The target is a helix-turn-helix transcriptional regulator from Enterobacteriaceae.

Target sequence: MNNKKETCYIKAHIERHDITVHVWISASLTEAECSVLELLLKGYNITQISKSRFRSIKTVSFQKYKIYKKLGIHNDITFWVDISLSPYVRIKFSGKDSTFKKCILPCPNYISMQ

Starting nanobody, numbered sequentially along the chain: QVQLQESGGGLVQPGSSLRLSCAASGFTFEDYGMHWVRQAPGKGPEWVSSIFWDGGFINYATSVKGRFSISRDNPSKTLYLQMNSLRPEDSAVYYCARGSKYILSYPPSKFKYRGQGTQVTVSS

Structure prediction before any mutation:
Amino acid sequence: MNNKKETCYIKAHIERHDITVHVWISASLTEAECSVLELLLKGYNITQISKSRFRSIKTVSFQKYKIYKKLGIHNDITFWVDISLSPYVRIKFSGKDSTFKKCILPCPNYISMQ
Amino acid sequence: QVQLQESGGGLVQPGSSLRLSCAASGFTFEDYGMHWVRQAPGKGPEWVSSIFWDGGFINYATSVKGRFSISRDNPSKTLYLQMNSLRPEDSAVYYCARGSKYILSYPPSKFKYRGQGTQVTVSS
């Protein structure tokens, strides 16, 4: 884990999963880049971010490129893997819904307890 | 739209305590970090302390560390600065300032969103 000073914090609520992601960043992001990153974490594409921020698609695309370079994110497809493994990023999830979730994969203990 | 109103200053003797308050309105107080900044006559502005929206990530200037305590009450939209063991060099106008929604270590660029200030004078 990178021990460098953290300079940016983003709290983003992800509606689809009713969960909050907390992101601490030790790379130097601008205010605008942090705002764009918040929307990227929520799953917005460049067109949606452009409309939400009242900025051209060209501007948002450039801001996204700078974020990706600073955090070591290679492309949209690898976004979550890359940001989760980035030496500049610490991530924590917290949710309001604490309902019990069943095991998706077969578990040996599951079978023996039935 | 952003409104900040500092209060609680006064004339006190060295070693005394004061508690400053900052009433905030016109924005979602609980989404922003907050700062205390002070300015003595003939000097530039000096950062004093910062606190993040959840009451965490508290930092102090070296000159006040151990003597001053920053806190916030998000329901009442109020920021506080408890100042103990006051010294003549703490004399200044104290301002609260709204920080960034995101940036933790950004020095305030400072005075963009601040109140009118409250005077603290420490003299024998």

Every structure and outcome described here comes from computation, and none from experiment.

What happens when the binder takes F52→W in CDR2 along with S100→H and Y102→V in CDR3? F52 rests on target Y9, and S100 hydrogen-bonds to target E31. Y102 pairs its backbone with target Y9, lies against I10, C34, S35 and E38, and hydrogen-bonds to E38.

Prediction: The modelled interaction gets much weaker, leaving the starting design as the incumbent. The variant has no reliable pose, and the blame cannot be divided among the swaps.

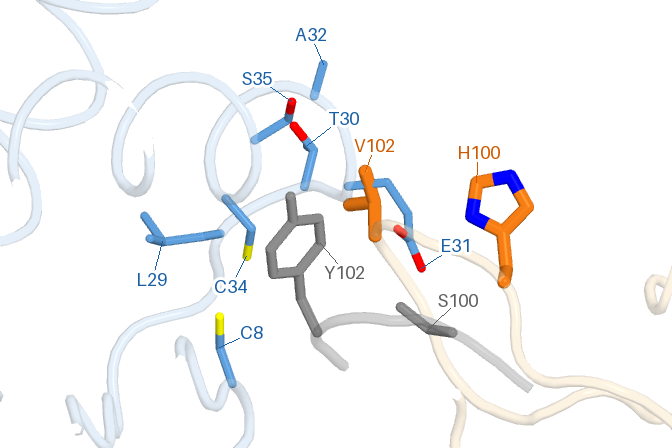
Y102→V and S100→H overlaid on the earlier pose near target E31, C34 and S35, with old side chains gray, new ones orange and target residues blue. Only one of the repeated predictions is pictured each time, with dashes for its possible hydrogen bonds; the text follows the consensus of the predictions, so the two can differ.

How does the binder fare with W53→Y in CDR2 plus Y106→D and P107→D in CDR3? W53 lies against target Y9 and K11, while neither Y106 nor P107 keeps steady contact with the target.

Prediction: The predicted effect is positive, and this variant becomes the incumbent. Y53 only grazes target K11 and D107 has no lasting partner, but D106 pairs backbones with target K5. Binder D54 gains a salt bridge to target K11, and binder S100 and Y102 add contacts with target E31. Acidic residues may suit the target's lysine-bearing loop, though no swap is tested alone.

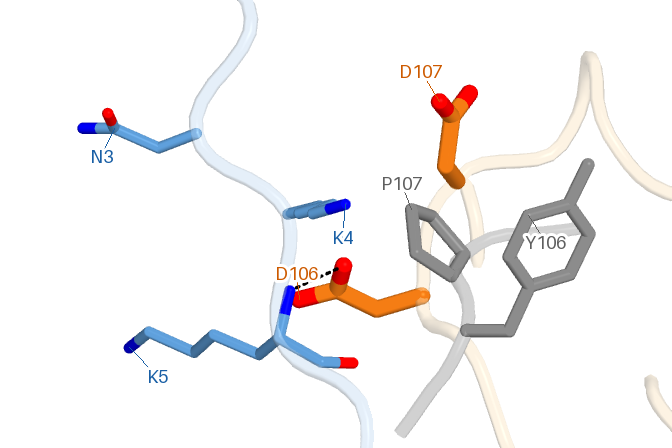
Y106→D and P107→D beside target N3, K4 and K5, with the old binder overlaid on the new pose.

What does Y102→A do by itself? The binder's tyrosine touches target I10, E31, C34, S35 and E38, hydrogen-bonds to E38, and bonds through its backbone to Y9 and E31.

Prediction: The predicted effect is strongly negative, and the binder can no longer be placed with confidence. Alanine keeps the same backbone groups, so the loss points to the large side chain that reaches the target's helix.

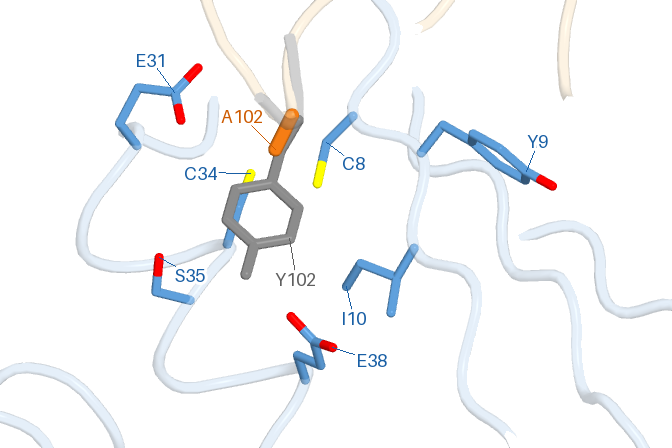
Y102→A among target Y9, I10, C34, S35 and E38.

What if Y102→V is paired with D54→E in CDR2? Binder D54 forms a salt bridge with target K11, and Y102 spans the target's strand at I10 and its helix from E31 to E38.

Prediction: A far weaker modelled interaction results, with no dependable pose. Glutamate preserves the charge, whereas valine lacks tyrosine's reach and hydroxyl. That makes Y102→V the likelier cause, without clearing D54→E.

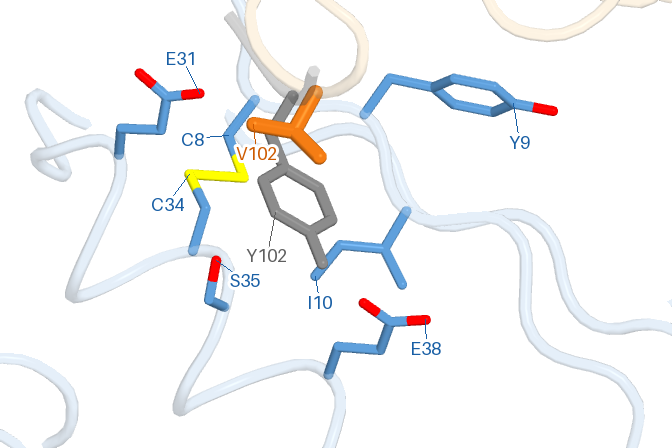
Y102→V near target I10, C34, S35 and E38.

Which way does S100→R move the binder? This CDR3 serine sits against target E31 and hydrogen-bonds to it.

Prediction: The modelled interaction gets stronger, and R100 joins the incumbent. Arginine still touches target E31 and forms a salt bridge with E6, so its length and charge probably suit this acidic patch. In CDR2, F52 now meets target T7, Y53 hydrogen-bonds to the backbone of target K11, and D54 settles against that lysine.

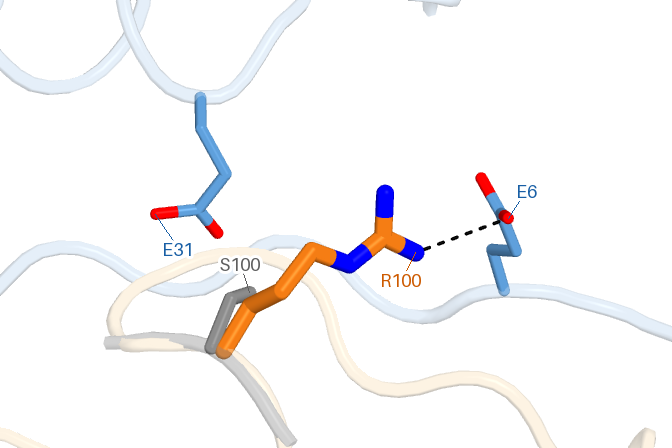
S100→R with target E6 and E31.

What follows from F52→S and G56→D together in CDR2? F52 lies against target T7 and Y9, while G56 hardly reaches Y9.

Prediction: The predicted effect is positive, and both swaps are carried forward. S52 keeps contact with target Y9 and D56 adds a salt bridge to target K11, although binder N59 loses its hydrogen bond to target T7. The added charge pair plausibly outweighs the losses, but the two swaps cannot be separated.

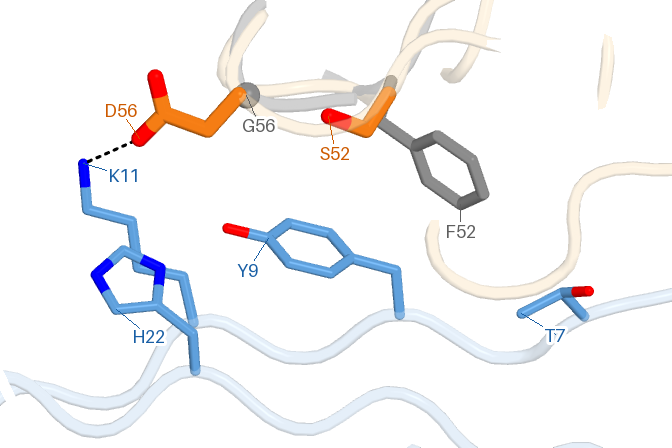
F52→S and G56→D near target T7, Y9, K11 and H22.

How does S105→R affect the binder? This CDR3 serine rests against target E6.

Prediction: The modelled interaction gets much weaker. R105 ends up near target K5, which is also positive. Binder R100 loses its salt bridge to target E6, I103 loses contact with that glutamate, and binder F57 leaves target T7. Charge repulsion may be unsettling the wider interface.

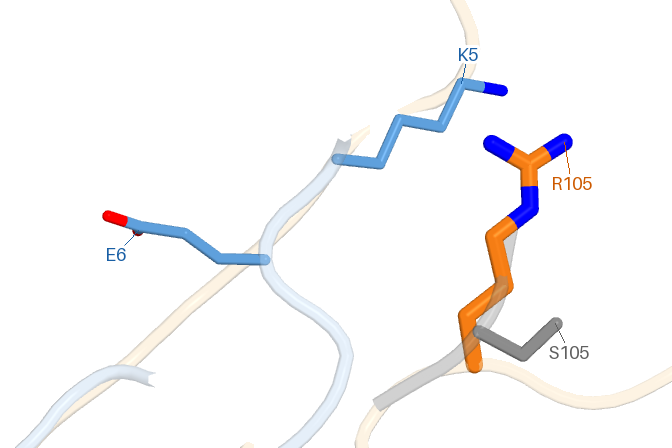
S105→R beside target K5 and E6.

What comes of combining D54→L, R100→K and I103→Y? Binder D54 hydrogen-bonds to target Y9 and pairs with the charge of K11, while R100 bridges to target E6 and touches E31. I103, in CDR3, nestles among target E6, C8, T30, E31 and C34.

Prediction: The predicted effect is sharply negative, and no trustworthy pose emerges. Leucine cannot form a salt bridge, lysine has less reach than arginine, and tyrosine may overfill the isoleucine's site. Any of these could contribute.

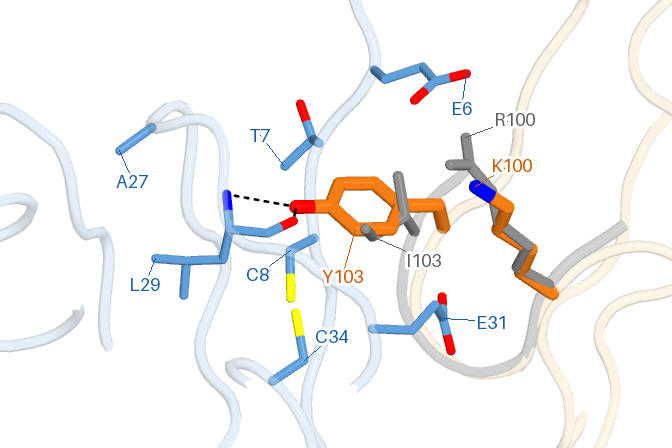
I103→Y and R100→K near target E6, C8, E31 and C34.

Where do R100→S, L104→S and D106→E, all in CDR3, leave the binder? R100 has its salt bridge to target E6, and L104 pairs backbones with target T7. D106 touches target K4 and K5 and hydrogen-bonds to the K5 backbone.

Prediction: The modelled interaction is far weaker than the incumbent's. S100 hydrogen-bonds to target E31, but the E6 bridge is gone. S104 and E106 keep their backbone pairing, though E106 gives up target K4 and the additional bond to K5. Binder K101 loses its backbone bond to target E31, and I103 loses target C8. Several small losses may be adding up.

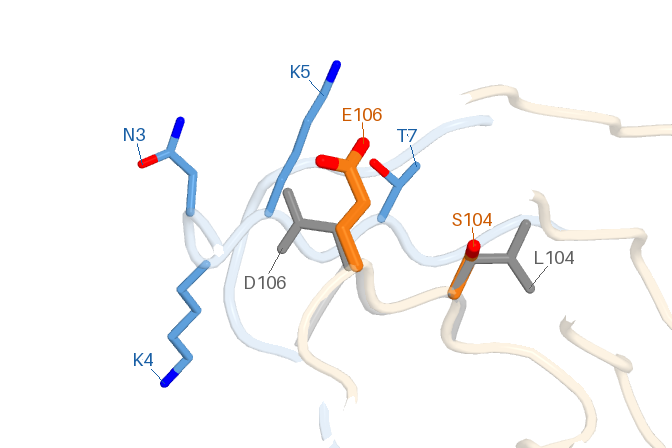
D106→E and L104→S along target K4, K5 and T7.

What is expected from S52→R, Y102→K and P108→N? Binder S52 touches target Y9, Y102 lies across target I10 and the helix, and P108 in CDR3 just brushes target K4.

Prediction: The predicted effect is heavily negative, with the binder's placement left uncertain. Lysine could in principle pair with target E38, but it offers no aromatic surface. Losing the ring may be enough, although the other swaps cloud that reading.

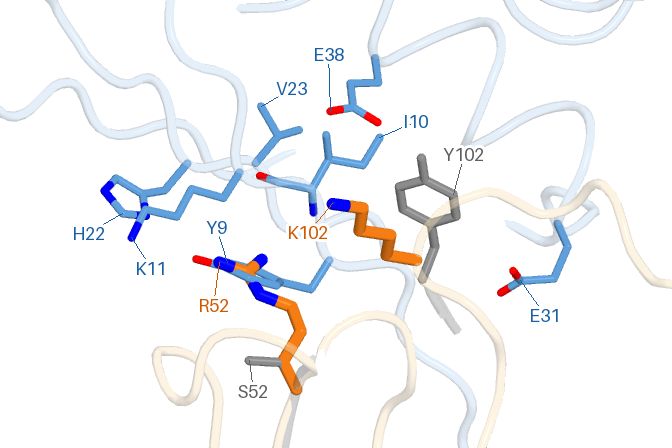
Y102→K and S52→R overlaid on the earlier pose near target Y9, I10, K11 and E38.

Does the single swap D107→W help or hurt? The binder's aspartate now sits against K4 in a target loop.

Prediction: The modelled interaction weakens greatly, and no convincing pose remains. A bulky, neutral ring may fit poorly beside the target's lysines, or it may reshape CDR3. The lost contact alone does not explain so large a drop.

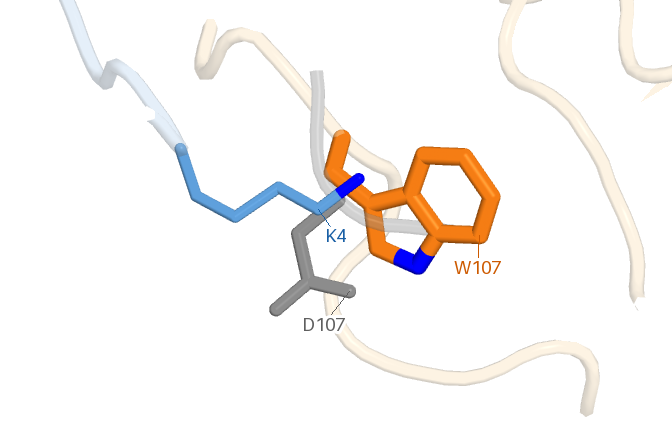
D107→W overlaid on the earlier pose beside target K4.

What about F57→W in CDR2 together with I103→L? Binder F57 lies on target T7, Y9 and W24. I103 contacts target E6, C8, T30, E31 and C34, with a backbone hydrogen bond to E31.

Prediction: The predicted effect is strongly negative. Both new residues keep the same partners, so the contacts do not account for the result. Finer shape, such as ring size or side-chain branching, may matter at either position.

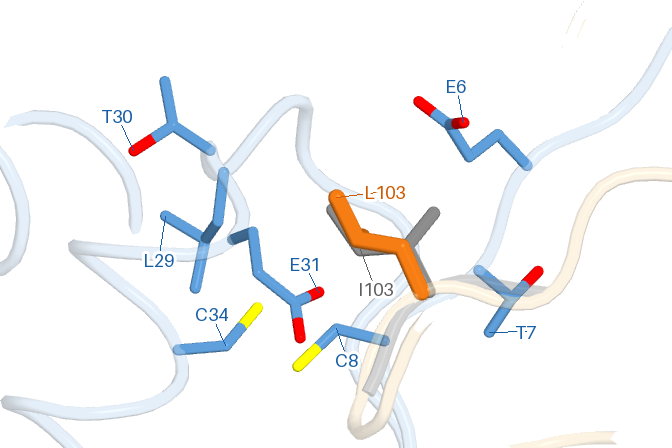
I103→L among target E6, C8, T30, E31 and C34.

How do two threonines, D56→T and Y102→T, perform? Binder D56 forms a salt bridge with target K11, and Y102 touches target I10, E31, C34, S35 and E38.

Prediction: The modelled interaction gets far weaker. T56 trades the salt bridge for a hydrogen bond to target Y9. T102 keeps the backbone bonds, touches target C34 and hydrogen-bonds to E31, but misses I10, S35 and E38. Binder Y53 also loses its bond to target K11, and D54 no longer presses against that lysine. Both sites probably suffer, in unknown proportions.

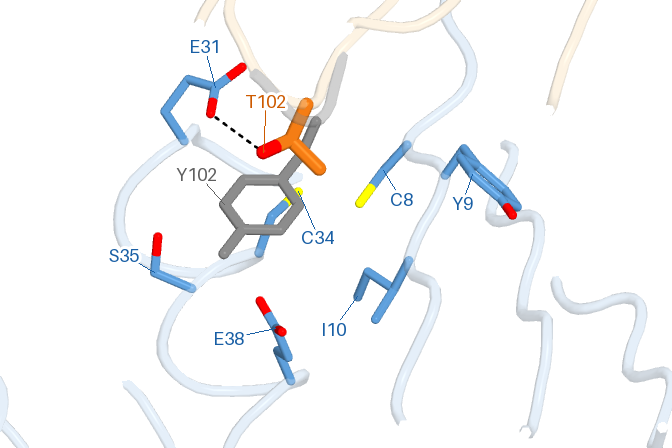
Y102→T near target Y9, I10, E31, C34 and E38.

What results from Y53→W, L104→S and D106→Y? Binder Y53 touches target Y9 and hydrogen-bonds to the K11 backbone, while L104 and D106 pair backbones with target T7 and K5, respectively.

Prediction: A large negative effect is predicted, and the pose is unresolved. Two swaps restore bulky starting residues, which may disturb the bonds to target K11 and K5, but L104→S could share responsibility.

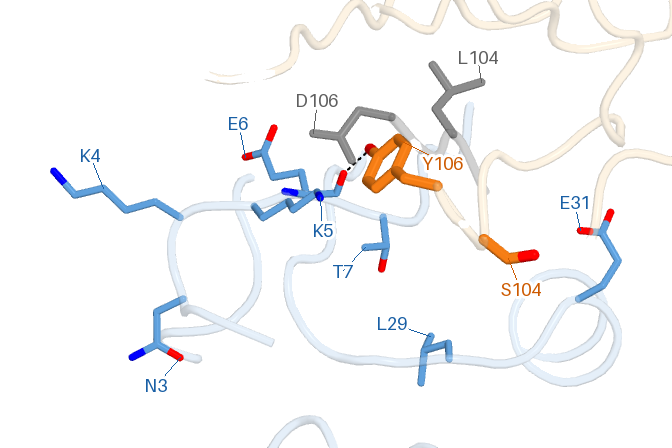
D106→Y and L104→S near target K4, K5, E6 and T7.

How does the binder respond to I103→P alone? The isoleucine sits between the target's strand, at E6 and C8, and its T30, E31 and C34, bonding to E31 through its backbone.

Prediction: The modelled interaction becomes much weaker, with no credible pose. Proline has no backbone NH to donate and restricts the chain's shape, so it probably disrupts both hydrogen bonding and fit.

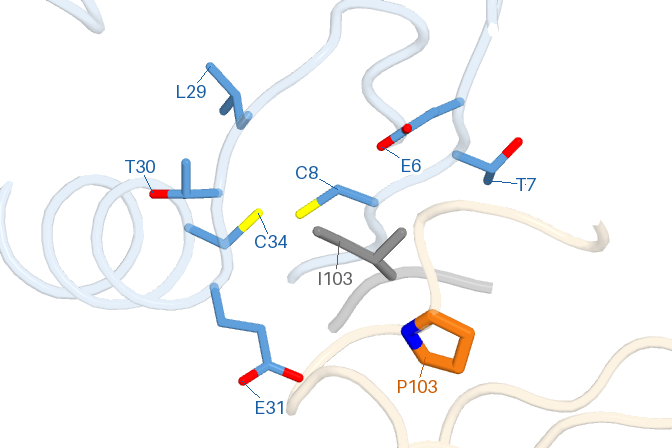
I103→P among target E6, C8, T30, E31 and C34.

What if D54→M, Y102→K and D106→W arrive together? Binder D54 engages target Y9 and K11, Y102 reaches along the target's helix to E38, and D106 holds target K4 and K5.

Prediction: The predicted effect is very negative, and the variant cannot be reliably positioned. Two acids near target lysines disappear along with the tyrosine ring, so several causes are plausible.

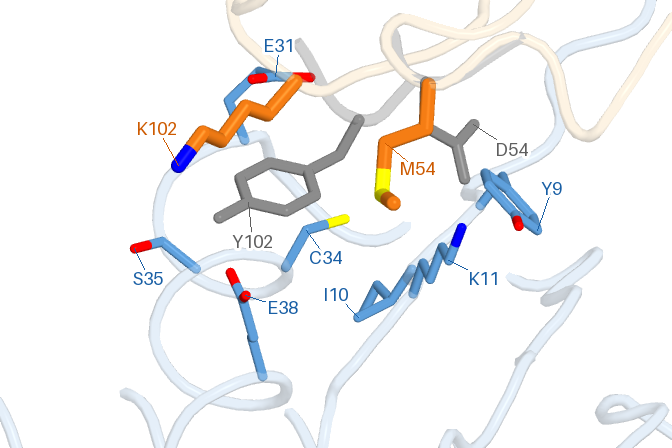
Y102→K and D54→M overlaid on the earlier pose near target Y9, K11, C34 and E38.

What does L104→S do on its own? The binder's leucine has a backbone-to-backbone hydrogen bond with target T7.

Prediction: The modelled interaction gets weaker. Serine keeps that bond, but binder D106 loses its backbone pairing and close fit with target K5. Leucine may therefore help hold CDR3 in a shape that serves a nearby residue.

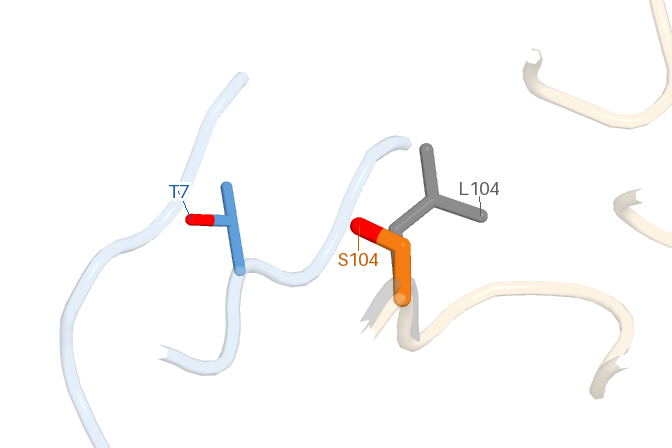
L104→S beside target T7.

How do R100→S, D107→P and K110→R in CDR3 compare with the incumbent? Binder R100 and K110 each form a salt bridge with target E6, and D107 touches target K4.

Prediction: The predicted effect is strongly negative, and no reliable pose is found. Serine removes a charge facing target E6 and proline removes one beside K4, either of which could matter. K110→R conserves charge, but its own effect is unknown.

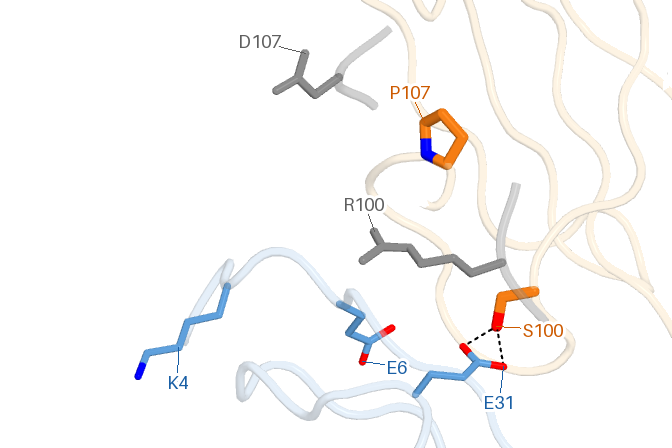
R100→S and D107→P near target K4, E6 and E31.

The best design overall is the incumbent carrying F52→S, W53→Y, G56→D, S100→R, Y106→D and P107→D. Its modelled interaction is much stronger than the starting design's, and its interface is confidently predicted.

Final sequence: QVQLQESGGGLVQPGSSLRLSCAASGFTFEDYGMHWVRQAPGKGPEWVSSISYDGDFINYATSVKGRFSISRDNPSKTLYLQMNSLRPEDSAVYYCARGRKYILSDDPSKFKYRGQGTQVTVSS

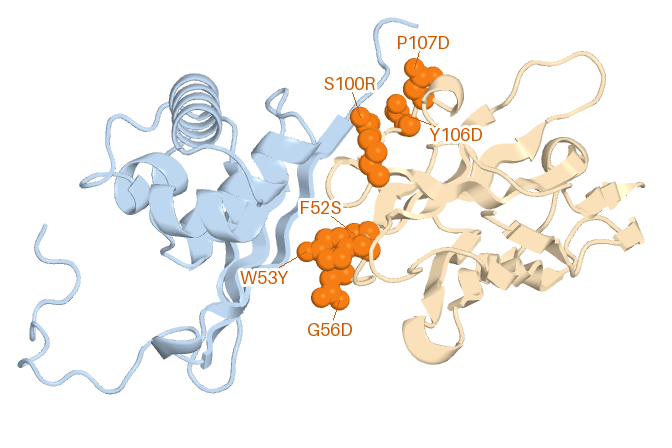
The whole final complex, with the target pale blue, the binder pale orange and the side chains that differ from the start as orange spheres.

The predictions favor a binder whose CDR3 backbone runs alongside the target's, pairing positions 102, 104 and 106 with target Y9, T7 and K5. Tyrosine at 102 reaches the target's helix, isoleucine at 103 fits between strand and helix, and leucine at 104 appears to support the loop. In CDR2, Y53 and F57 supply aromatic contact with target Y9, and a small serine suffices at 52 alongside D56.

Around this core, the predictions favor complementary charges: aspartates at 54 and 56 for target K11, aspartates at 106 and 107 near target K4 and K5, and R100 with K110 for target E6. Of these, only positions 100 and 107 are tested by single swaps.

They disfavor replacing Y102 or I103, putting serine at 104, placing arginine at 105 near target K5, or introducing tryptophan at 107. Even conservative swaps call for caution, since F57→W with I103→L keeps the same partners yet greatly weakens the modelled interaction.